# Fitting an antibody to a helix-turn-helix regulator

The target is a helix-turn-helix transcriptional regulator from Actinomycetes, possibly a single domain of it. Its binding site spans a helical face and an adjoining loop, and the binder is an antibody Fv.

Target sequence: MPFPQLTDREREVLDLLAQGLDNASIARRLVLSEKTVRNRVGEVLAKLRARSRAEAVALARDAGLGSGTGTGTAPGRASGPA

Starting antibody: VH: QVQLVQSGAEVKKPGSSVKVSCKASGGSSSDLLISWVRQAPGQGLEWMGWIVVKFKVPNYAQKFQGRVIITADESSNTAYMELNSLKSEDTAVYYCAKAQIYFDDYEMTFGEGGLEIWGQGTMVTVSS VL: DIVLTQTPLSLPVSLGDQASISCRSSQSLLGSNGNTYLHWYLQKPGQSPKLLIYKVSNRASGVPDRFSGSGSGTDFTLKISRVEAEDLGVYFCSQDLNFQEYTFGAGTKLELK

Predicted complex (target, then binder):
């Protein structure tokens, strides 16, 4: 499991960042305010020791996050379809 | 504009703990990225870790992992550094320092500009 | 750990001299975003350190233009074009390339001959 320091909710936000969504799109997807999303993104960046959104996205993608962009064949996880 | 004011000097016995506070004032923003840096007498500078105060997320130098606890209270704009199991080698001036943090809907950057503003330092003396 | 080696460790000068301080890094300080994370601080006697230069060549607010920074990769230089009395003290280079494990050079003491 990449990024064990993140909660499942924080990992969800990071995955959406890695897909290329902006804060407004994440807010719509998760049914949250933009302020709430902004704060969660900031907290995720801090937990990753990332200086910027772009750096966090790069780290996440290198670890195989991002819908349909996994590191090859999907792992044998019990998660839903890719 | 922003000022960092630290708690007063402390004299401690080996094996005890110390907790130093760092209060930010004079600014309008509660977004604070605070590092802790120490300097033994006549020696250079040694980074201990940082905290993003708003999120209470610390990052520790490997040397201090397990002995240092960095915490924050957002409501008072205060960061704390606690160092445990003190030894004589921990005798030093402990500084807090603020790094750049910029945070909006489109741009989020942390720590791009070095340590911009420093507290006055807190002398911690560890002696038997 | 990224080691920063400063030379010289002591730099005796007369007022009005040009001074030059070197900082060498054990590895490149160029980040993936194109920024180079090398900073300079001055600590005057009895005072906290103060930021002089960030990211190689950017002067911090209030720093006179007689201070300049240059370099790339692993080799960096701080220059003072005309040393004034208020410039005396210890100069530290510092790196924070990975936003963790910040390190400092051992310092260069700028002092009167």
């Amino acid at each position: 499991m990449p990024f064990p320091q993140l909660t499942d909710r924080e990992r969800e936000v990071l995955d959406l960042l890695a897909q290329g969504l902006d804060n407004a799109s994440i807010a719509r997807r998760l049914v949250l305010s933009e302020k709430t999303v902004r704060n969660r993104v900031g907290e995720v960046l801090a937990k990753l020791r990332a200086r910027s959104r772009a750096e966090a996205v790069a780290l996440a993608r290198d670890a195989g996050l991002g819908s349909g962009t996994g590191t090859g064949t999907a792992p044998g996880r019990a998660s839903g379809p890719a | 504009q922003v000022q960092l004011v630290q708690s007063g000097a402390e004299v401690k016995k080996p094996g005890s703990s110390v907790k130093v506070s760092c209060k930010a004032s004079g600014g309008s923003s509660s977004d604070l990225l605070i590092s802790w840096v120490r300097q033994a007498p006549g020696q250079g500078l040694e980074w201990m870790g940082w905290i993003v105060v708003k999120f209470k997320v610390p990052n520790y130098a490997q040397k201090f992992q397990g002995r240092v606890i960095i915490t924050a209270d957002e409501s008072s704009n205060t960061a704390y550094m606690e160092l445990n199991s003190l030894k004589s080698e921990d005798t030093a001036v402990y500084y807090c320092a603020k790094a750049q943090i910029y945070f909006d809907d489109y741009e989020m950057t942390f720590g791009e500009g070095g340590l911009e503003i420093w507290g006055q330092g807190t002398m911690v003396t560890v002696s038997s | 750990d990224i080691v920063l080696t400063q030379t010289p460790l002591s730099l005796p000068v007369s007022l009005g001299d040009q001074a030059s301080i070197s900082c060498r890094s054990s590895q490149s300080l160029l980040g993936s975003n194109g920024n180079t994370y090398l900073h300079w601080y001055l600590q005057k006697p009895g005072q906290s350190p103060k930021l002089l230069i960030y990211k190689v060549s950017n002067r911090a607010s209030g720093v006179p233009d007689r201070f300049s920074g240059s370099g790339s990769g692993t080799d960096f230089t701080l220059k003072i074009s005309r040393v004034e009395a208020e410039d005396l003290g210890v100069y530290f280079c510092s790196q924070d390339l990975n936003f963790q494990e910040y390190t400092f050079g051992a310092g260069t003491k700028l002092e009167l001959k």

The target's helical face runs from Arg38 to Lys47, the loop includes Arg49, Ala50 and Arg51, and Asn23 and Arg53 lie nearby. Antibody numbering is sequential along each chain. All structures, and all verdicts on whether binding rises, falls or holds, come from computation rather than measurement. Each design modifies the current lead, initially the starting antibody.

## The helical face and Arg51

Problem: What does heavy-chain Phe55His, in CDR-H2, do to binding?

Solution: Predicted affinity is much lower. Histidine lies against the same target residues as phenylalanine, Asn39, Gly42 and Glu43, but a smaller, more polar ring may cover this patch less well. Elsewhere, heavy-chain Gly111 loses its backbone hydrogen bond to the target's Arg51.

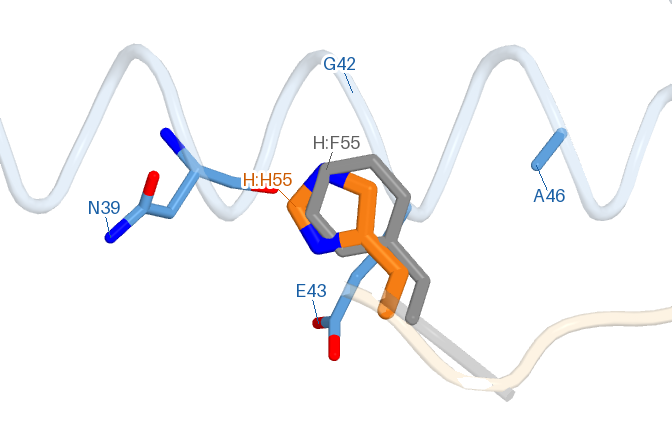
Heavy-chain Phe55His beside Asn39, Gly42, Glu43 and Ala46, with the old side chain gray, the new one orange and target residues blue. Here and below, any dashes link polar atoms that lie close in one sampled model; a bond that most other predictions lack is treated as absent in the text.

Problem: How does light-chain Tyr37Gly, in CDR-L1, fare?

Solution: It comes out far behind in the prediction. Tyrosine rests against the target's Arg51, which glycine cannot reach. That arginine also loses its salt bridge with light-chain Asp96 and its hydrogen bond with heavy-chain Gly111, so the cost may lie in unsettling the surrounding network.

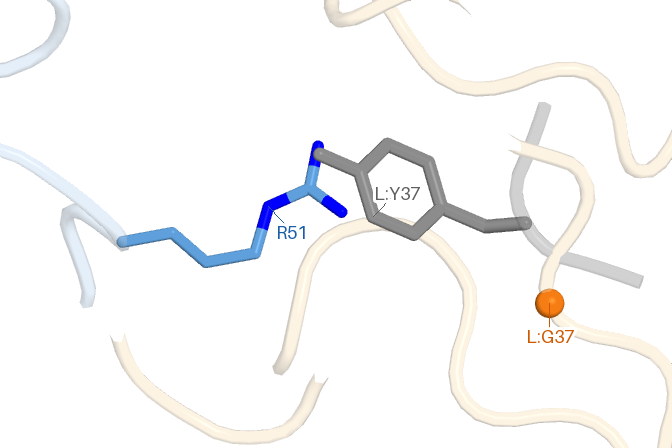
Light-chain Tyr37Gly near the target's Arg51.

Problem: What follows from heavy-chain Phe103Ser, in CDR-H3?

Solution: The substitution is predicted to boost binding, and this design becomes the current lead. Phenylalanine touches the target's Arg38 and Gly42, whereas serine makes no lasting contact, and heavy-chain Met108 leaves Arg38 and Val41. Lost contacts do not explain a gain, though a small polar residue may let the loop settle more comfortably.

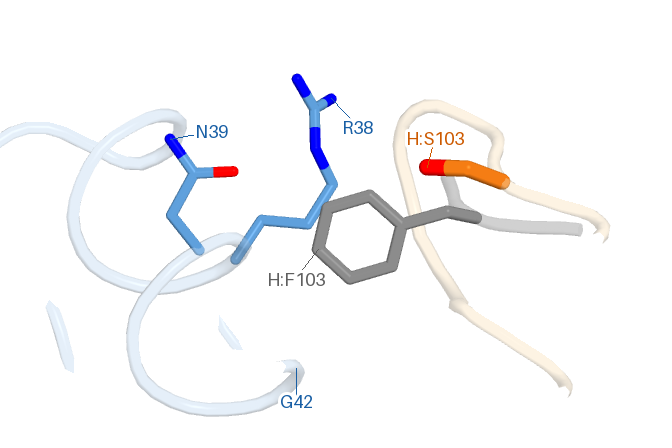
Heavy-chain Phe103Ser with the target's Arg38, Asn39 and Gly42.

## CDR-H3, CDR-L3 and the target loop

Problem: What happens when heavy-chain Thr109Asp joins light-chain Phe99Tyr?

Solution: The pair is computed to be strongly unfavorable. In the current lead, Phe99 in CDR-L3 lies along the target's Arg49, Ala50 and Arg51, while Thr109 in CDR-H3 only grazes Arg51. The variant yields no reliable bound structure, so neither the added hydroxyl nor the new charge can be singled out.

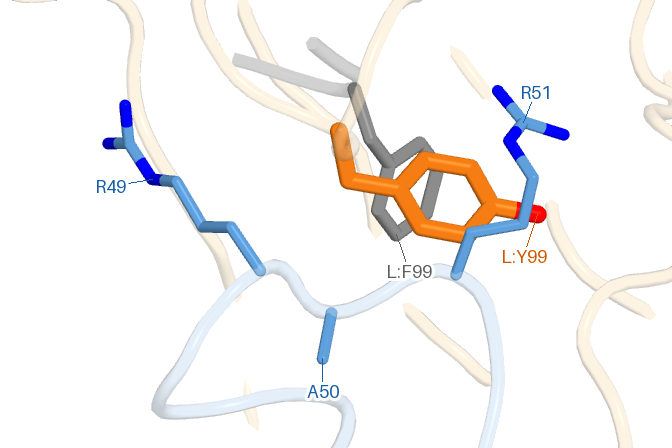
Light-chain Phe99Tyr with the target's Arg49, Ala50 and Arg51.

Problem: How does CDR-H3 respond to heavy-chain Met108Pro and Thr109Ile?

Solution: Together they are predicted to be harmless, with no clear gain, so the current lead stays. Proline keeps methionine's contact with the target's Gly42, and isoleucine, like threonine, just brushes Arg51. Heavy-chain Asp105 trades its salt bridge with Arg38 for a backbone hydrogen bond, suggesting an adaptable stretch of loop.

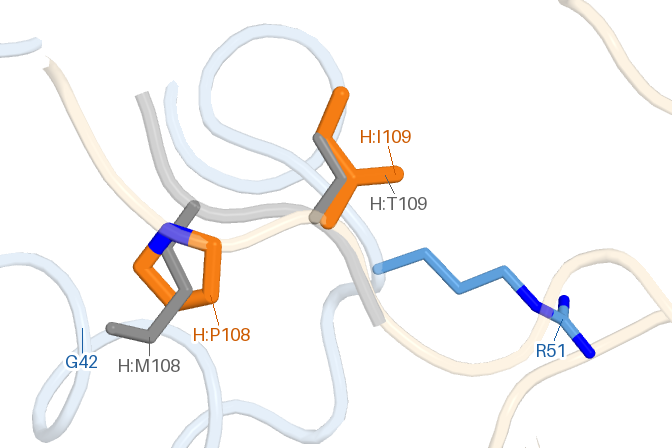
Heavy-chain Met108Pro and Thr109Ile with the target's Gly42 and Arg51.

Problem: What is the effect of light-chain Gln100Pro, in CDR-L3?

Solution: Predicted affinity is about the same, and the current lead is retained. Proline sits against the target's Arg49 as glutamine does, while CDR-H2 rearranges some contacts. The glutamine's amide therefore seems dispensable.

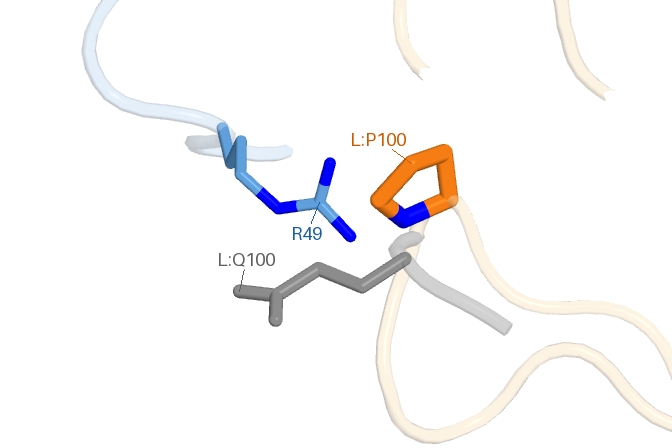
Light-chain Gln100Pro beside the target's Arg49, with the old binder laid onto the new pose.

## CDR-H2 and its partners along the helix

Problem: Where do heavy-chain Val52Ala and Gly111Thr leave the antibody?

Solution: They are predicted to diminish binding sharply. Valine in CDR-H2 covers the target's Ala46, which the shorter alanine hardly reaches. In CDR-H3, threonine loses glycine's backbone hydrogen bond to Arg51, perhaps because a branched residue cannot take the same backbone shape. Either loss could be responsible.

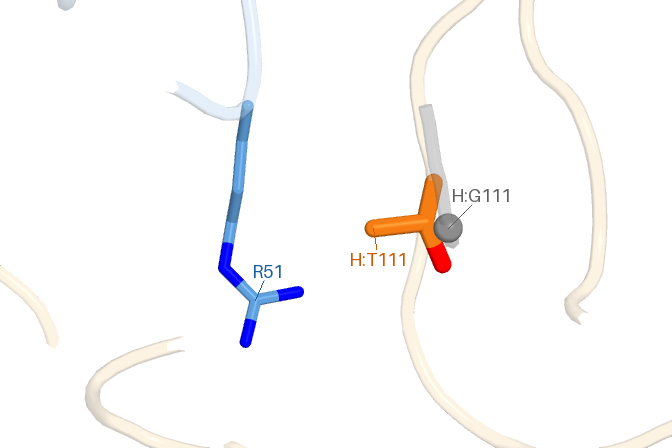
Heavy-chain Gly111Thr next to the target's Arg51.

Problem: What does heavy-chain Phe55Leu do?

Solution: This substitution is computed to be highly unfavorable. Leucine keeps the target's Gly42 and Glu43 but misses Asn39, which also loses its hydrogen bond from heavy-chain Lys54. Taken with the histidine result, this suggests the patch prefers a side chain that is both broad and nonpolar.

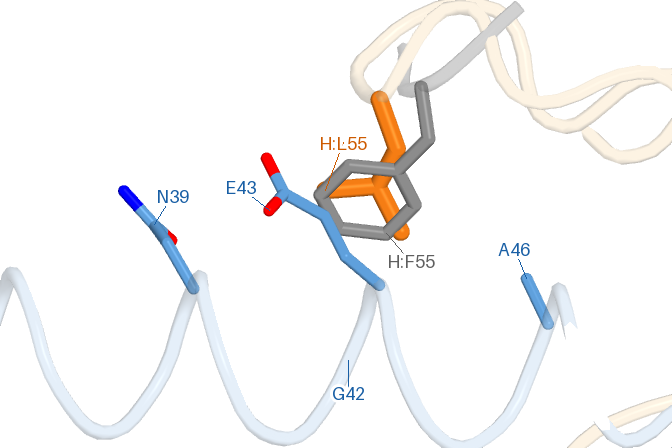
Heavy-chain Phe55Leu with the target's Asn39, Gly42, Glu43 and Ala46.

Problem: How do heavy-chain Val57Gln and light-chain Gln100Glu perform together?

Solution: The design comes out behind in the prediction. Glutamine in CDR-H2 keeps valine's contacts with the target's Ala46 and Lys47, and the new glutamate turns a simple contact with Arg49 into a salt bridge. These contacts leave the drop unexplained, although shedding water from polar groups can cost more than their interactions repay.

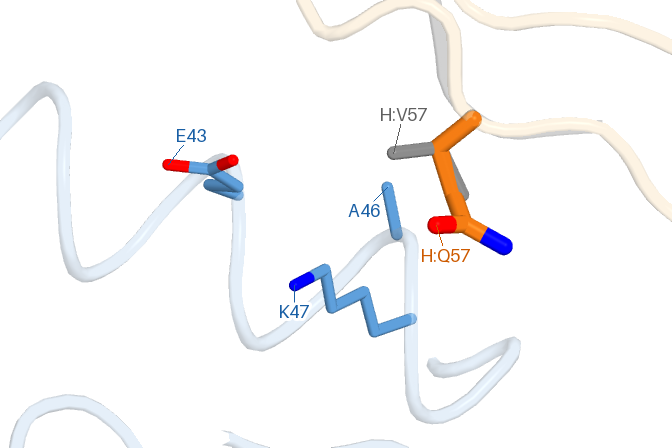
Heavy-chain Val57Gln with the target's Glu43, Ala46 and Lys47.

Problem: What comes of heavy-chain Trp50Glu with Phe110Tyr?

Solution: Predicted affinity is far lower. Tryptophan in CDR-H2 leans on the target's Arg49, but glutamate finds no stable partner despite its complementary charge. In CDR-H3, tyrosine keeps phenylalanine's contacts with Leu45 and Ala46 and its backbone bond to Arg51, and adds a hydrogen bond to the Gly42 backbone. However, it no longer nestles against Arg51. Lost packing at either position may outweigh the new bond.

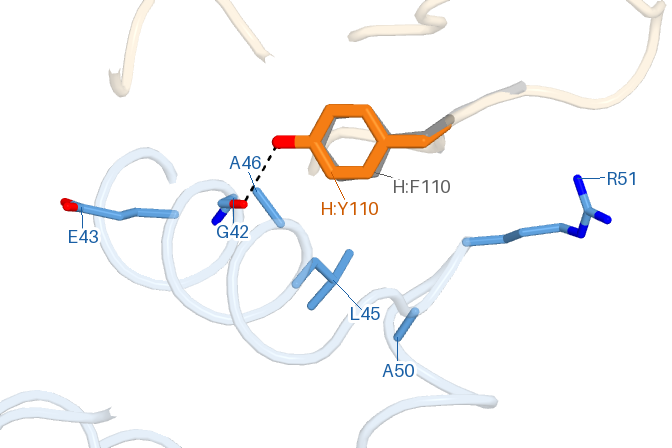
Heavy-chain Phe110Tyr among the target's Gly42, Glu43, Leu45, Ala46, Ala50 and Arg51.

Problem: What if heavy-chain Phe55Thr is combined with Met108Tyr?

Solution: The combination is predicted to be harmful. Threonine retains only the target's Glu43 from phenylalanine's patch. Tyrosine extends methionine's Gly42 contact to Arg38, Val41 and Leu45, and forms a backbone hydrogen bond with Arg53. The drop is smaller than for the lone substitutions at heavy-chain position 55, so tyrosine may partly compensate, but it is not tested alone.

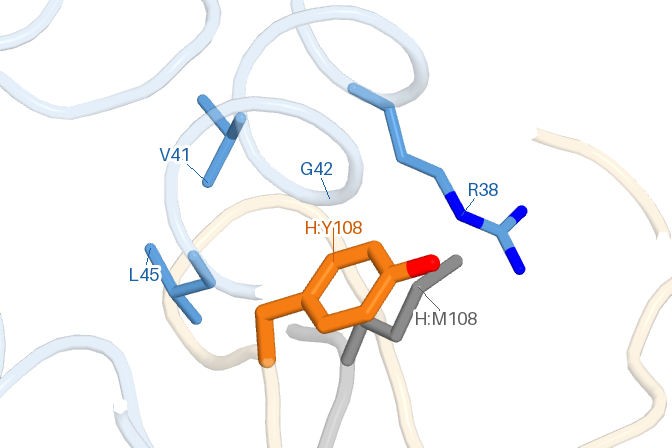
Heavy-chain Met108Tyr with the target's Arg38, Val41, Gly42 and Leu45.

## Around Asn39 and the Arg49 to Arg51 loop

Problem: How do heavy-chain Lys54Ser and light-chain Phe99Glu affect binding?

Solution: They come out well behind in the prediction. Serine in CDR-H2 loses lysine's hydrogen bond to the target's Asn39. Glutamate gives up phenylalanine's contacts with Arg49 and Ala50, and touches Arg51 without a salt bridge. Charge may be a poor replacement for a ring here, though the two effects cannot be separated.

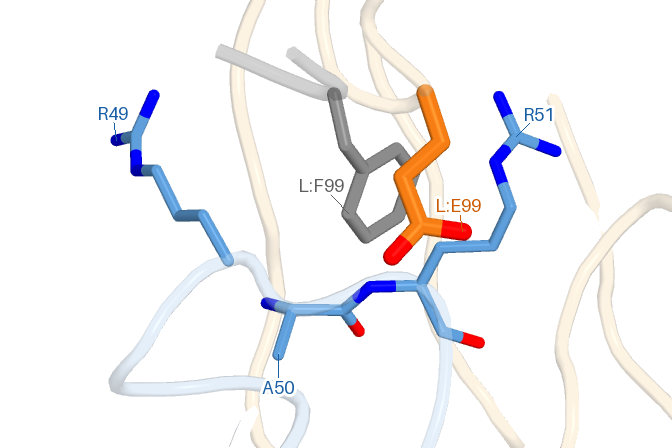
Light-chain Phe99Glu beside the target's Arg49, Ala50 and Arg51.

Problem: What about light-chain Asn98Leu with Phe99Ile, both in CDR-L3?

Solution: The pair is predicted to diminish binding greatly. Leucine, like asparagine, only skims the target's Arg51. Isoleucine reaches Arg49 and Arg51 but misses Ala50, and Arg49 loses contact with heavy-chain Trp50 and light-chain Gln100. New salt bridges to both arginines do not rescue the design, hinting that close fit matters more.

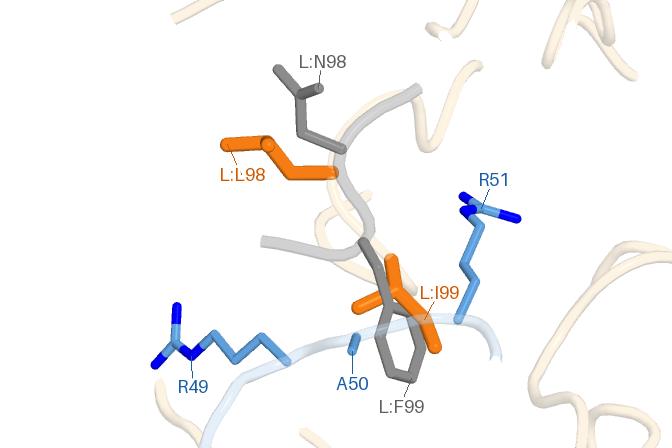
Light-chain Phe99Ile and Asn98Leu with the target's Arg49, Ala50 and Arg51.

Problem: What results from heavy-chain Phe55Asp and Glu112Pro?

Solution: Predicted affinity is much lower, and no trustworthy bound structure emerges. Aspartate would replace the ring over the target's Asn39, Gly42 and Glu43, putting a negative charge beside that glutamate. Glu112 has only marginal contact with Arg51, but proline could distort the adjacent CDR-H3 backbone. Both explanations are tentative.

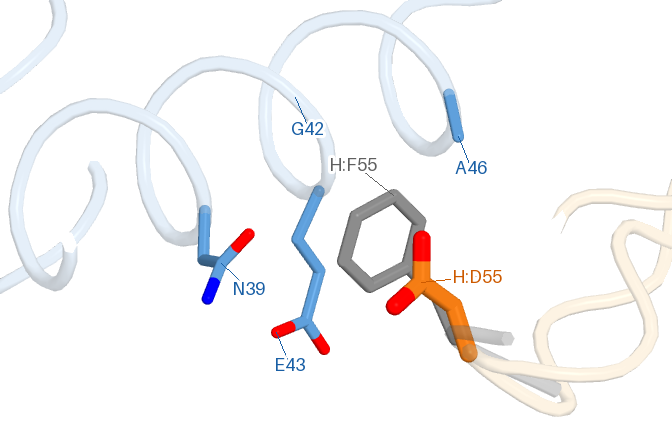
Heavy-chain Phe55Asp with the target's Asn39, Gly42, Glu43 and Ala46, the variant laid onto the earlier design's pose.

## Arg51 and the Asn23 edge

Problem: How does light-chain Tyr37Ala fare alongside light-chain Asp96Glu?

Solution: Predicted affinity is higher, making this design the current lead. Alanine gives up tyrosine's contact with the target's Arg51, while glutamate in CDR-L3 keeps aspartate's salt bridge and backbone hydrogen bond to it. That bridge breaks with Tyr37Gly, so the longer acid may hold it without the tyrosine, or alanine may support the site better than glycine.

Elsewhere, heavy-chain Ser103 gains a hydrogen bond to the target's Arg38 and heavy-chain Tyr106 engages Asn23. Heavy-chain Lys54 and Asp105 lose their bonds to Asn39 and Arg38, respectively. The credit belongs to the substitutions as a pair.

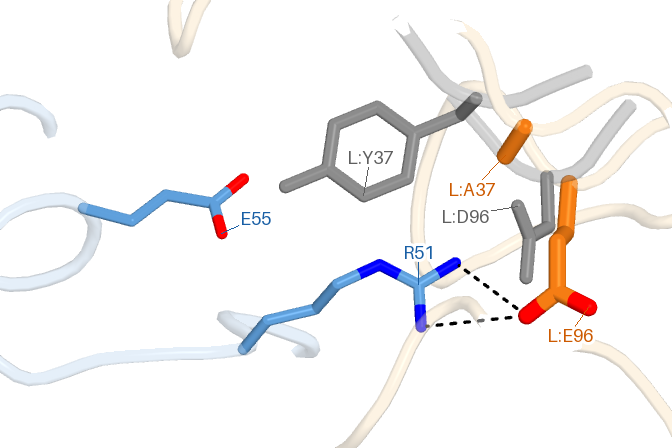
Light-chain Asp96Glu and Tyr37Ala with the target's Arg51 and Glu55.

Problem: What do heavy-chain Tyr106Glu and light-chain Tyr102His do?

Solution: They are computed to be unfavorable. Glutamate in CDR-H3 keeps tyrosine's contacts with the target's Asn23 and adds a hydrogen bond to its backbone, but loses Arg53. Histidine in CDR-L3 drops a faint contact with Arg51. Losing the ring against Arg53 is a plausible cause, though neither substitution is isolated.

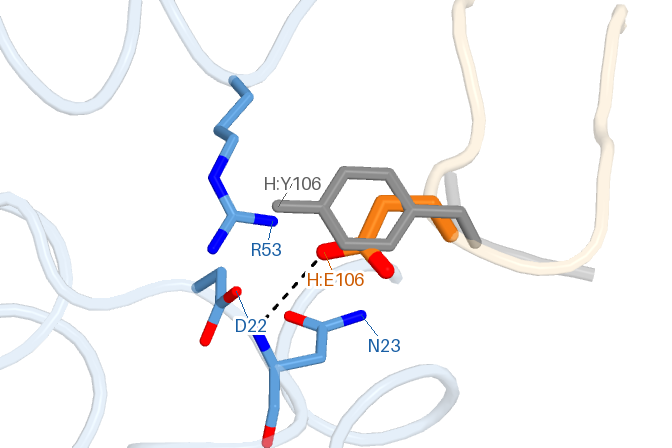
Heavy-chain Tyr106Glu with the target's Asp22, Asn23 and Arg53.

## What this target wants

The best design carries heavy-chain Phe103Ser with light-chain Tyr37Ala and Asp96Glu. Its predicted affinity is higher than the starting antibody's, and its interface is modelled with confidence.

Final sequence: VH: QVQLVQSGAEVKKPGSSVKVSCKASGGSSSDLLISWVRQAPGQGLEWMGWIVVKFKVPNYAQKFQGRVIITADESSNTAYMELNSLKSEDTAVYYCAKAQIYSDDYEMTFGEGGLEIWGQGTMVTVSS VL: DIVLTQTPLSLPVSLGDQASISCRSSQSLLGSNGNTALHWYLQKPGQSPKLLIYKVSNRASGVPDRFSGSGSGTDFTLKISRVEAEDLGVYFCSQELNFQEYTFGAGTKLELK

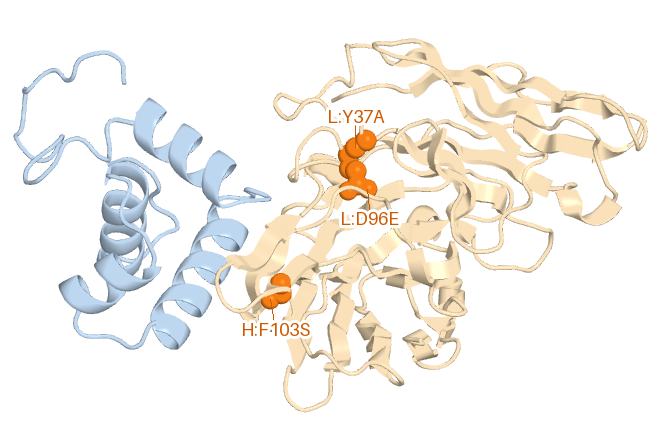
The whole final complex, with the target pale blue, the binder pale orange and side chains that differ from the start as orange spheres.

Along the target's helix, the predictions favor nonpolar cover. The clearest case is heavy-chain Phe55 over Asn39, Gly42 and Glu43. Heavy-chain Val52, Val57 and Phe110 gather around Ala46, and Phe110 also covers Leu45. Near the target's Arg38, small, polar serine is preferred to phenylalanine at heavy-chain position 103.

At the target's loop, the predictions favor holding Arg51 with backbone hydrogen bonds from heavy-chain Phe110 and Gly111 and a salt bridge from light-chain position 96, best as glutamate paired with light-chain Ala37. Aromatic rings complete the modelled fit: light-chain Phe99 along the loop, heavy-chain Trp50 at Arg49 and heavy-chain Tyr106 at Arg53. The evidence for these rings comes only from paired substitutions. Heavy-chain positions 108 and 109 and light-chain position 100 appear more tolerant.

The predictions argue against replacing heavy-chain Phe55, putting glycine alone at light-chain position 37, or trading well-seated rings for acids simply because the site is rich in arginine.